Engineer: The target is a bacterial cold-shock DNA-binding domain protein: MATGTIKWFNDAKGFGFITPDDESGDVFVHYSNIVGQSGRRTLLEGERVEYEAIEGPKGLQAMNVARAA

The starting binder is a nanobody: QVQLQESGGGLVQAGGSLRLSCAASGYTSGIDLMAWYRQAPGKEREFVAAIDDDGDTNYADSVKGRFTISRDNAKNTVYLQMNSLKPEDTAVYYCAAILDENGRVNFYWGQGTQVTVSS

The two are predicted to dock like this:
């Protein structure tokens, strides 16, 4: 489990990037991987999130992205 | 299947410039986001820059102001103009296409092009 801050998220296109707290490089986030939201799957710039980063041949993207308290 | 071909890498002195190209072929649909990543020896692959089909861009802090990503949608080609190069920019640069395929995100990678910046 990793933590970071939403760098930006384009609500119309459903994707954006996370700036990880450990500064390991920006991580792609797609709306389909946002959890814990009913009816609205979006994120706001500056919002704190928890997520799981996927490394390897599929690239660097976030899964199970949830707002942090 | 989407295939990506990078070109433009090489050896350059510090302070110099290079322009990388990445041509995409095959079927592309969903998220039309293209990006550059790089991997230095002994390090993990890291994000460099991305550009979507509207021309909106995102840059890693380490390259902001020195690198410019652009694209030619008619040719399905993305470019990375690298100016003021530093030895720390030495890496294999990979082109990526990030597609939303029926509600799933898939990354497609090129084979990479070597960029070496000598002091």
């Amino acid at each position: 489990m990793a933590t970071g801050t939403i760098k930006w998220f384009n609500d119309a296109k459903g994707f954006g990037f996370i700036t990880p707290d450990d500064e390991s490089g920006d991580v792609f986030v797609h709306y389909s991987n946002i959890v814990g939201q009913s009816g609205r799957r979006t994120l706001l710039e500056g919002e704190r999130v928890e997520y799981e980063a996927i490394e390897g041949p599929k690239g660097l993207q976030a899964m199970n992205v949830a707002r942090a308290a | 299947q989407v295939q990506l071909q990078e070109s433009g890498g090489g050896l350059v002195q510090a302070g110099g410039s290079l322009r990388l190209s990445c041509a995409a072929s095959g079927y592309t649909s969903g998220i039309d986001l293209m990006a550059w990543y790089r991997q230095a020896p002994g390090k993990e692959r890291e994000f460099v820059a991305a550009i979507d089909d509207d021309g909106d861009t995102n840059y890693a802090d380490s390259v902001k102001g020195r690198f410019t990503i652009s694209r030619d949608n008619a040719k399905n080609t993305v470019y990375l103009q690298m100016n003021s190069l530093k030895p720390e920019d030495t890496a294999v640069y990979y082109c990526a296409a990030i597609l939303d395929e029926n509600g799933r995100v898939n990354f497609y990678w090129g084979q990479g092009t070597q960029v070496t910046v000598s002091s």

Where do they meet?

Analyst: On the target's strands, where W8, F15, F17, F28 and H30 form an aromatic surface bordered by K7, K13 and Q61. All structures and outcomes here are computed, and none is confirmed by experiment. Numbering is sequential along each chain and follows no antibody scheme.

Engineer: With the starting design as the reference, what does D54P in CDR2 do?

Analyst: It ranks worse. D54 lies against target K13 and forms a salt bridge, which proline cannot make. The design has no reliable placement on the target, so that explanation is tentative.

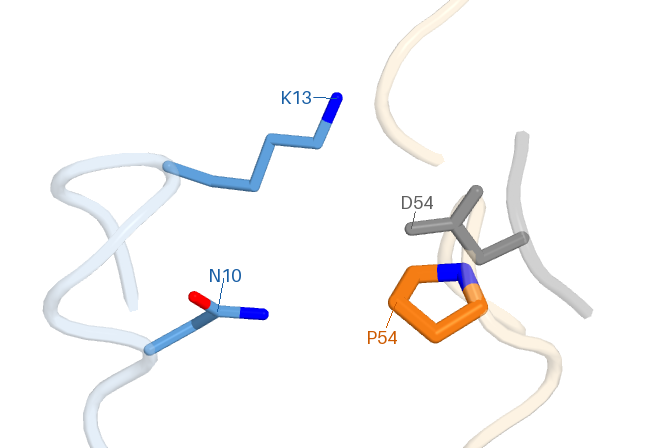
D54P near target N10 and K13, with the old side chain gray, the new one orange and target residues blue. Here and below, any dashes link polar atoms that lie close in one sampled model; the text follows the consensus of the predictions, so the two can differ.

Engineer: And N58G, also in CDR2?

Analyst: It is predicted to be harmful. N58 hydrogen bonds to target K7 and W8 and rests against the tryptophan. The new pose is uncertain, but removing the side chain plausibly leaves W8 less covered.

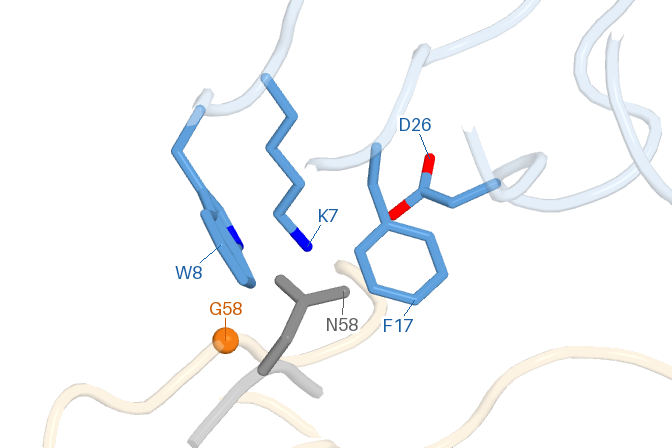
N58G with target K7, W8, F17 and D26.

Engineer: What about F107L in CDR3?

Analyst: It scores below the reference. F107 sits against target F28 and Q61. The smaller leucine may fit there less well than a flat ring, though its position is unresolved.

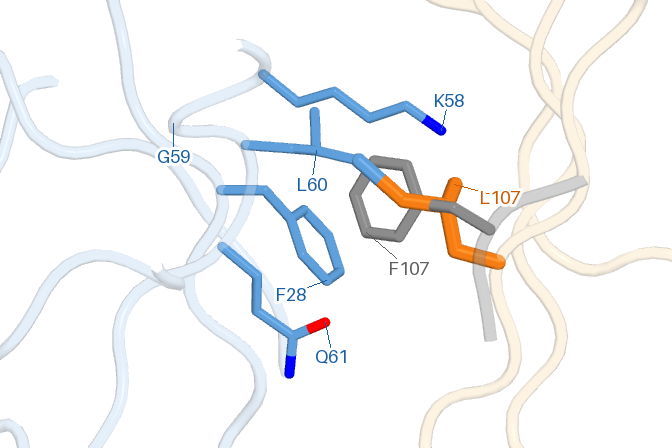
F107L beside target F28, L60 and Q61.

Engineer: How does N58R fare?

Analyst: It is computed to be unfavorable. No dependable pose emerges to succeed asparagine's hydrogen bonds. A long, positive side chain may be unwelcome beside target K7.

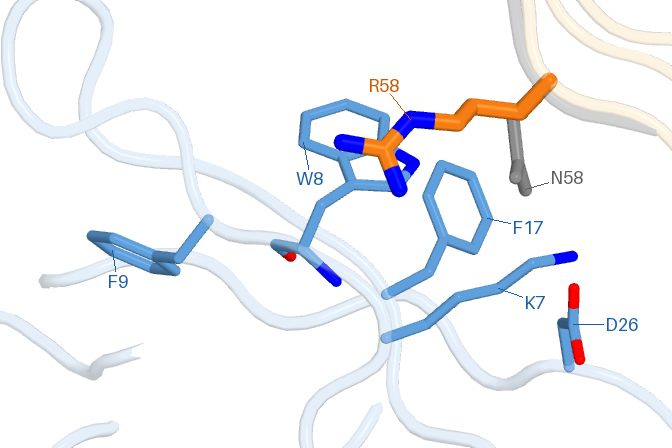
N58R laid onto the earlier design's pose, near target K7, W8 and D26.

Engineer: And I31Y in CDR1?

Analyst: It ranks about the same. Isoleucine touches target F15 and H30, whereas tyrosine lies against target K13. The trade looks even, and the reference keeps I31.

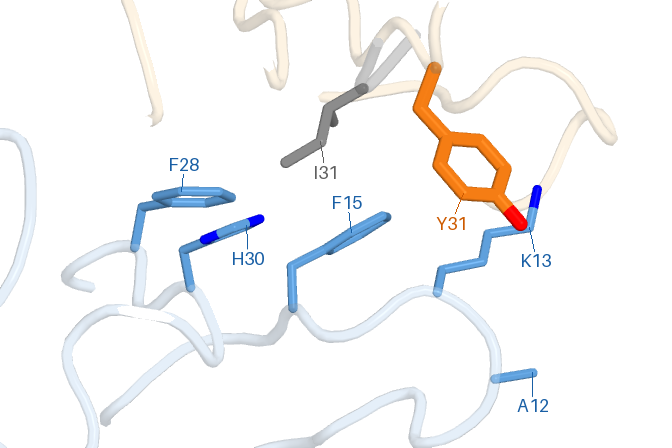
I31Y with target K13, F15 and H30.

Engineer: What does F107D do?

Analyst: It is predicted to destabilize the complex greatly, and the binder cannot be placed with confidence. Losing the ring and putting a charge beside target F28 probably costs more than leucine's change of shape.

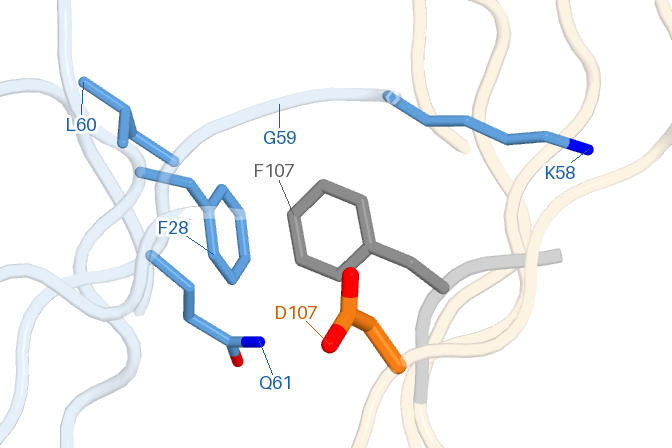
F107D near target F28, L60 and Q61.

Engineer: What about L33F in CDR1?

Analyst: This design ranks worse. L33 nestles among target F15, F17 and F28. Another ring may be too bulky there, although the resulting pose is too doubtful to show it.

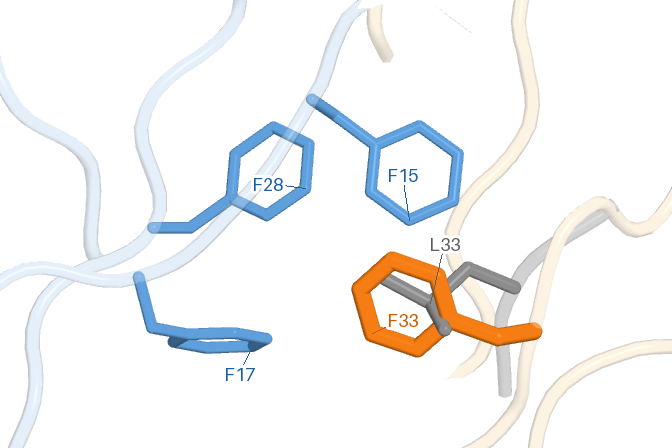
L33F among target F15, F17 and F28.

Engineer: And N102D in CDR3?

Analyst: It is predicted to be harmless, with no gain. Neither residue keeps a consistent contact with the target, and N102 stays.

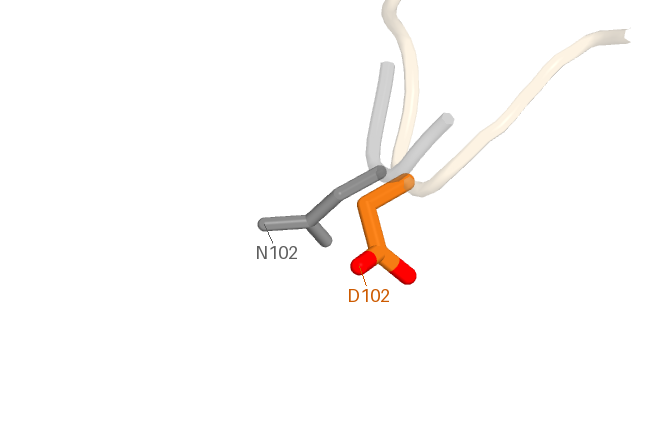
N102D, with no target residue close enough to draw.

Engineer: How about V105K in the same loop?

Analyst: It scores far below the reference. V105 fits against target F28, H30 and Q61. Lysine yields no settled arrangement, perhaps because this spot cannot house a long, charged chain.

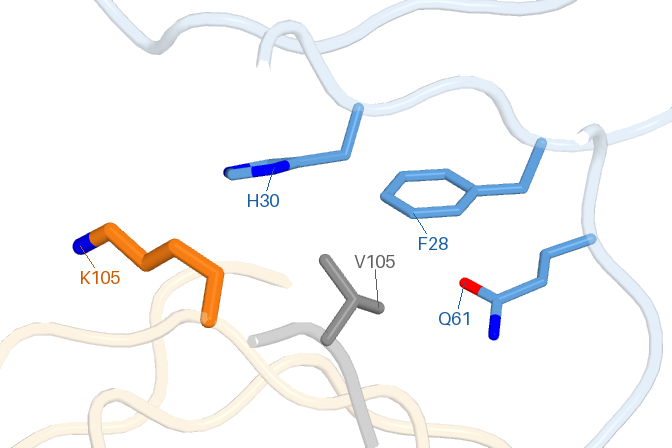
V105K with target F28, H30 and Q61.

Engineer: And V105A?

Analyst: That replacement is computed to be favorable. Alanine still touches target F28 and H30, and its backbone hydrogen bonds to Q61, suggesting that a smaller side chain lets the loop seat better. Binder D54 stops packing against target K13, but this design becomes the reference.

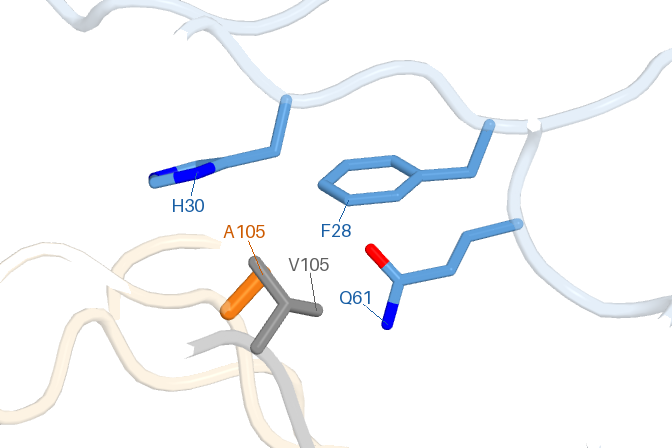
V105A with target F28, H30 and Q61.

Engineer: From there, what does A105N do?

Analyst: It is predicted to be harmful. Asparagine also meets target F28 and H30 and hydrogen bonds to Q61, but binder D100 loses its hydrogen bond to H30. The extra size may disturb that neighboring contact.

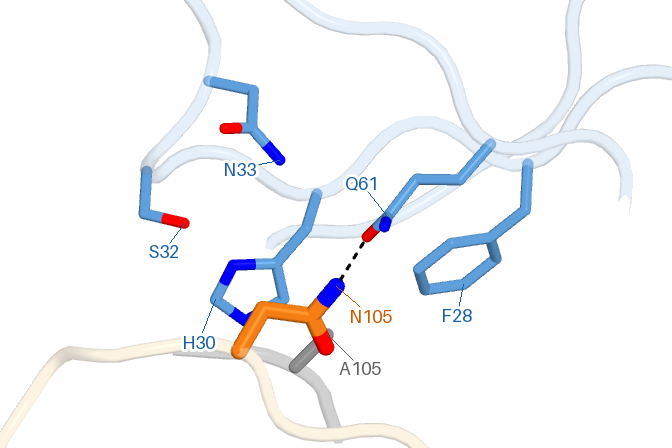
A105N near target F28, H30 and Q61.

Engineer: What about N58P in CDR2?

Analyst: It is predicted to stabilize the complex. In the reference, N58 hydrogen bonds to target K7, W8 and D26 and touches K7, W8 and F17. Proline keeps only the packing against W8 and F17, which its rigid, nonpolar ring may suit better than glycine or arginine would.

Elsewhere, binder L33 and D52 reach target W8, and binder D32 takes over from D54 in bridging to target K13. Binder L33 loses target F28, and binder Y37 loses target L60. The benefit may therefore involve a broader shift. The reference is now N58P+V105A.

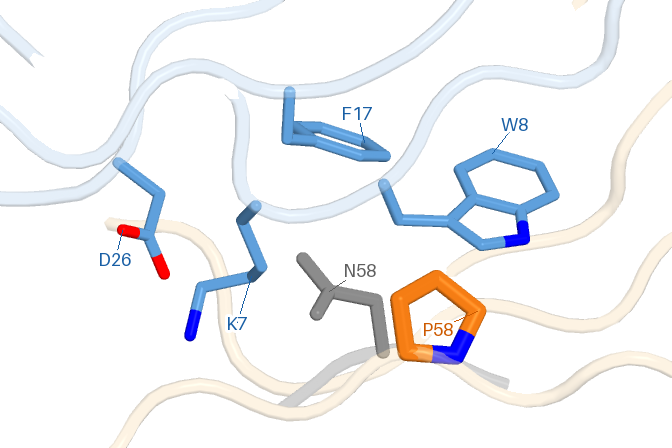
N58P with target K7, W8, F17 and D26.

Engineer: How does A105E fare?

Analyst: It ranks far worse. Alanine's fit against target F28 and H30 gives way to an undetermined pose. As with lysine, length and the cost of burying a charge are plausible causes.

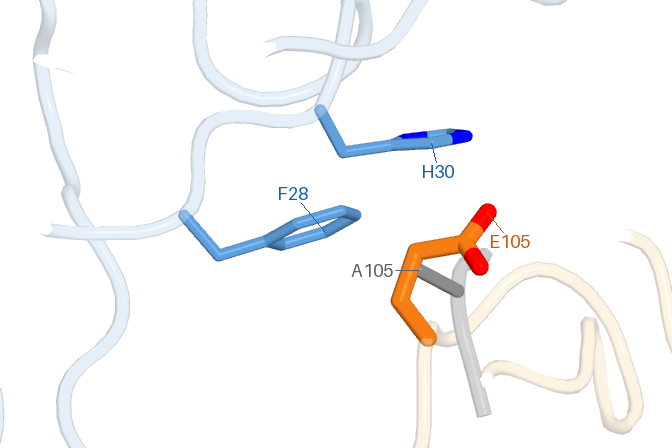
A105E beside target F28 and H30.

Engineer: And L33Y?

Analyst: It is computed to be strongly unfavorable. Like leucine in this reference, tyrosine touches target W8, F15 and F17. Binder I98 gains target F15, while binder D100 loses its hydrogen bond to target H30. Bulk may shift the interface, but the contacts hardly explain so large a drop.

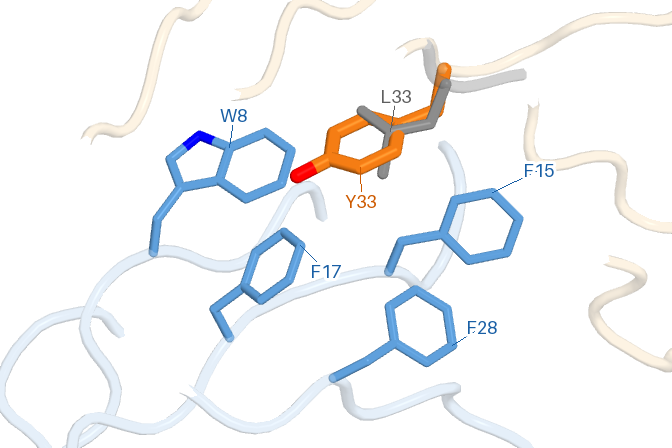
L33Y among target W8, F15, F17 and F28.

Engineer: What does D100M in CDR3 do?

Analyst: It is predicted to be very harmful. D100 hydrogen bonds to target H30 and Y31. Methionine instead lies against target F15, F28 and H30, and binder L33 loses target W8. Nonpolar contact apparently cannot make up for those hydrogen bonds.

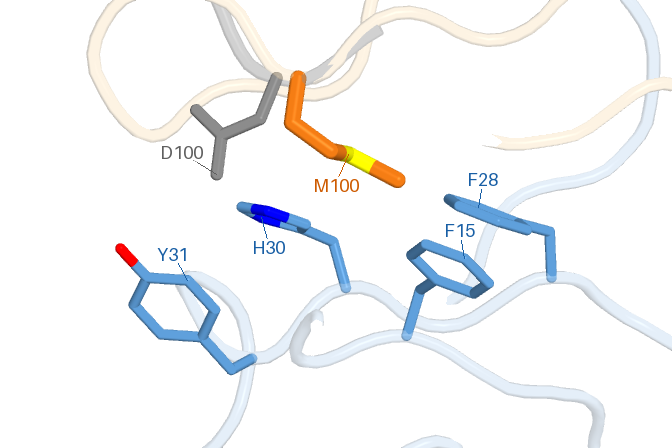
D100M with target F15, F28, H30 and Y31.

Engineer: What about A105Y?

Analyst: The design scores far below the reference. Tyrosine keeps target H30, exchanges F28 for F15 and hydrogen bonds to the backbone of K13. Binder F107 gains target K58, but binder A50 and P58 leave target F17, and D100 loses its bond to target H30. The large ring seems to push the binder out of position.

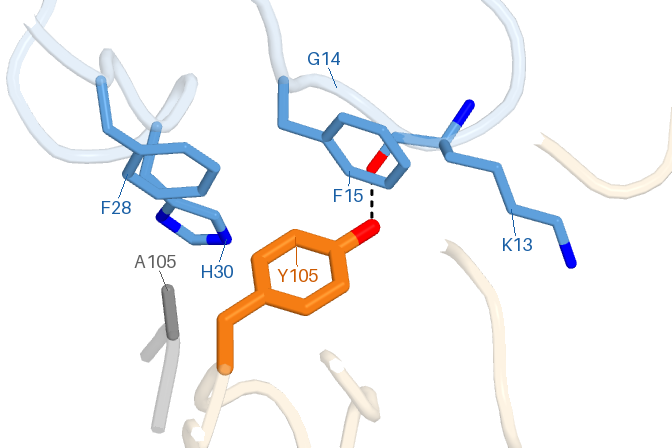
A105Y near target K13, F15, F28 and H30.

Engineer: And G103A in CDR3?

Analyst: It is computed to be neutral. Either residue only grazes target H30, Y31 and S32, so a methyl group seems to add little. The reference keeps glycine.

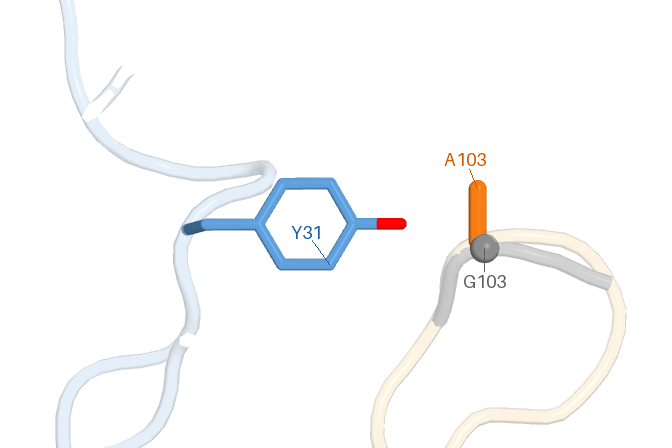
G103A beside target Y31.

Engineer: How does L33V fare?

Analyst: It is predicted to destabilize the complex. Leucine spans target W8, F15 and F17, while valine reaches only F15. Binder I98 gains target F15 as D32 loses it, and binder A50 and P58 lose target F17. Valine appears too short.

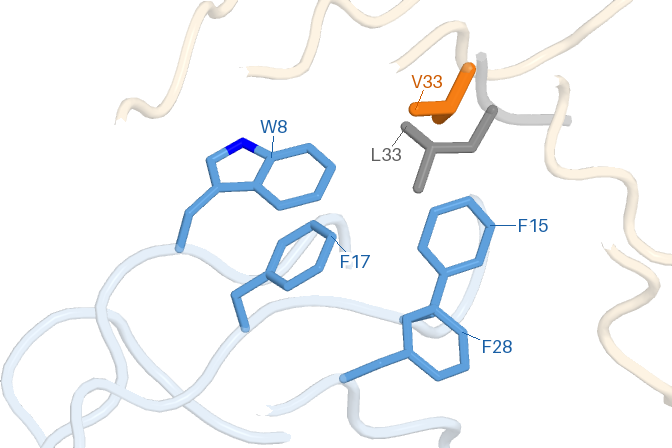
L33V among target W8, F15, F17 and F28.

Engineer: And R104E in CDR3?

Analyst: It is predicted to be helpful. Arginine merely brushes target H30, whereas glutamate lies against target K58 and forms a salt bridge. Binder L33 regains target F28, and target Q61 recovers its contact with F107 and its hydrogen bond to the A105 backbone. Pairing opposite charges may anchor the loop, and the replacement is kept.

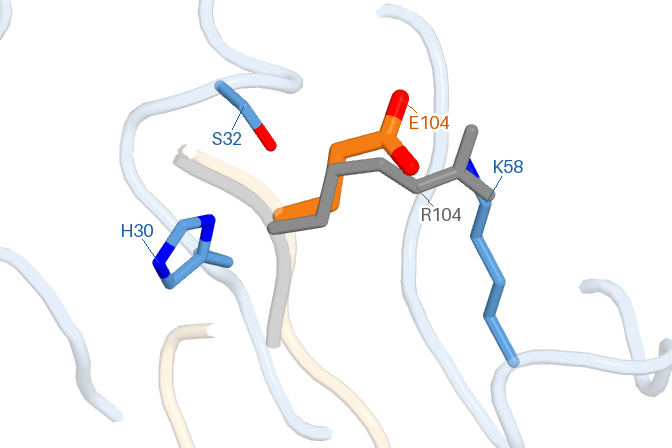
R104E with target H30, S32 and K58.

Engineer: Which design is best overall?

Analyst: N58P+R104E+V105A, which ranks far better than the start and has a confidently predicted interface: QVQLQESGGGLVQAGGSLRLSCAASGYTSGIDLMAWYRQAPGKEREFVAAIDDDGDTPYADSVKGRFTISRDNAKNTVYLQMNSLKPEDTAVYYCAAILDENGEANFYWGQGTQVTVSS

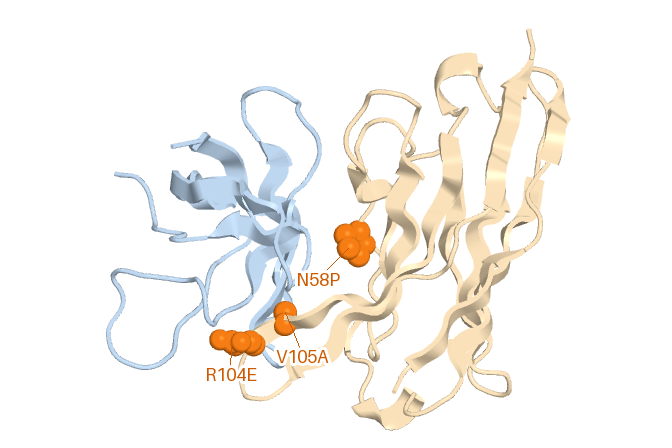
The final complex, with the target pale blue, the binder pale orange and the side chains of N58P+R104E+V105A as orange spheres.

Engineer: What does this target want from a binder?

Analyst: The predictions favor closely sized nonpolar side chains over its aromatic surface: binder L33 among the phenylalanines, P58 against target W8 and F17, a small A105 against target F28 and H30, and aromatic F107 beside target F28. Around these they favor acidic residues, with binder D100 hydrogen bonding to target H30 and Y31, E104 pairing with target K58, and aspartates near target K13.

They disfavor aromatic rings or the shorter valine at binder position 33, proline at 54, glycine or arginine at 58, methionine at 100, bulk or charge at 105, and leucine or especially aspartate at 107.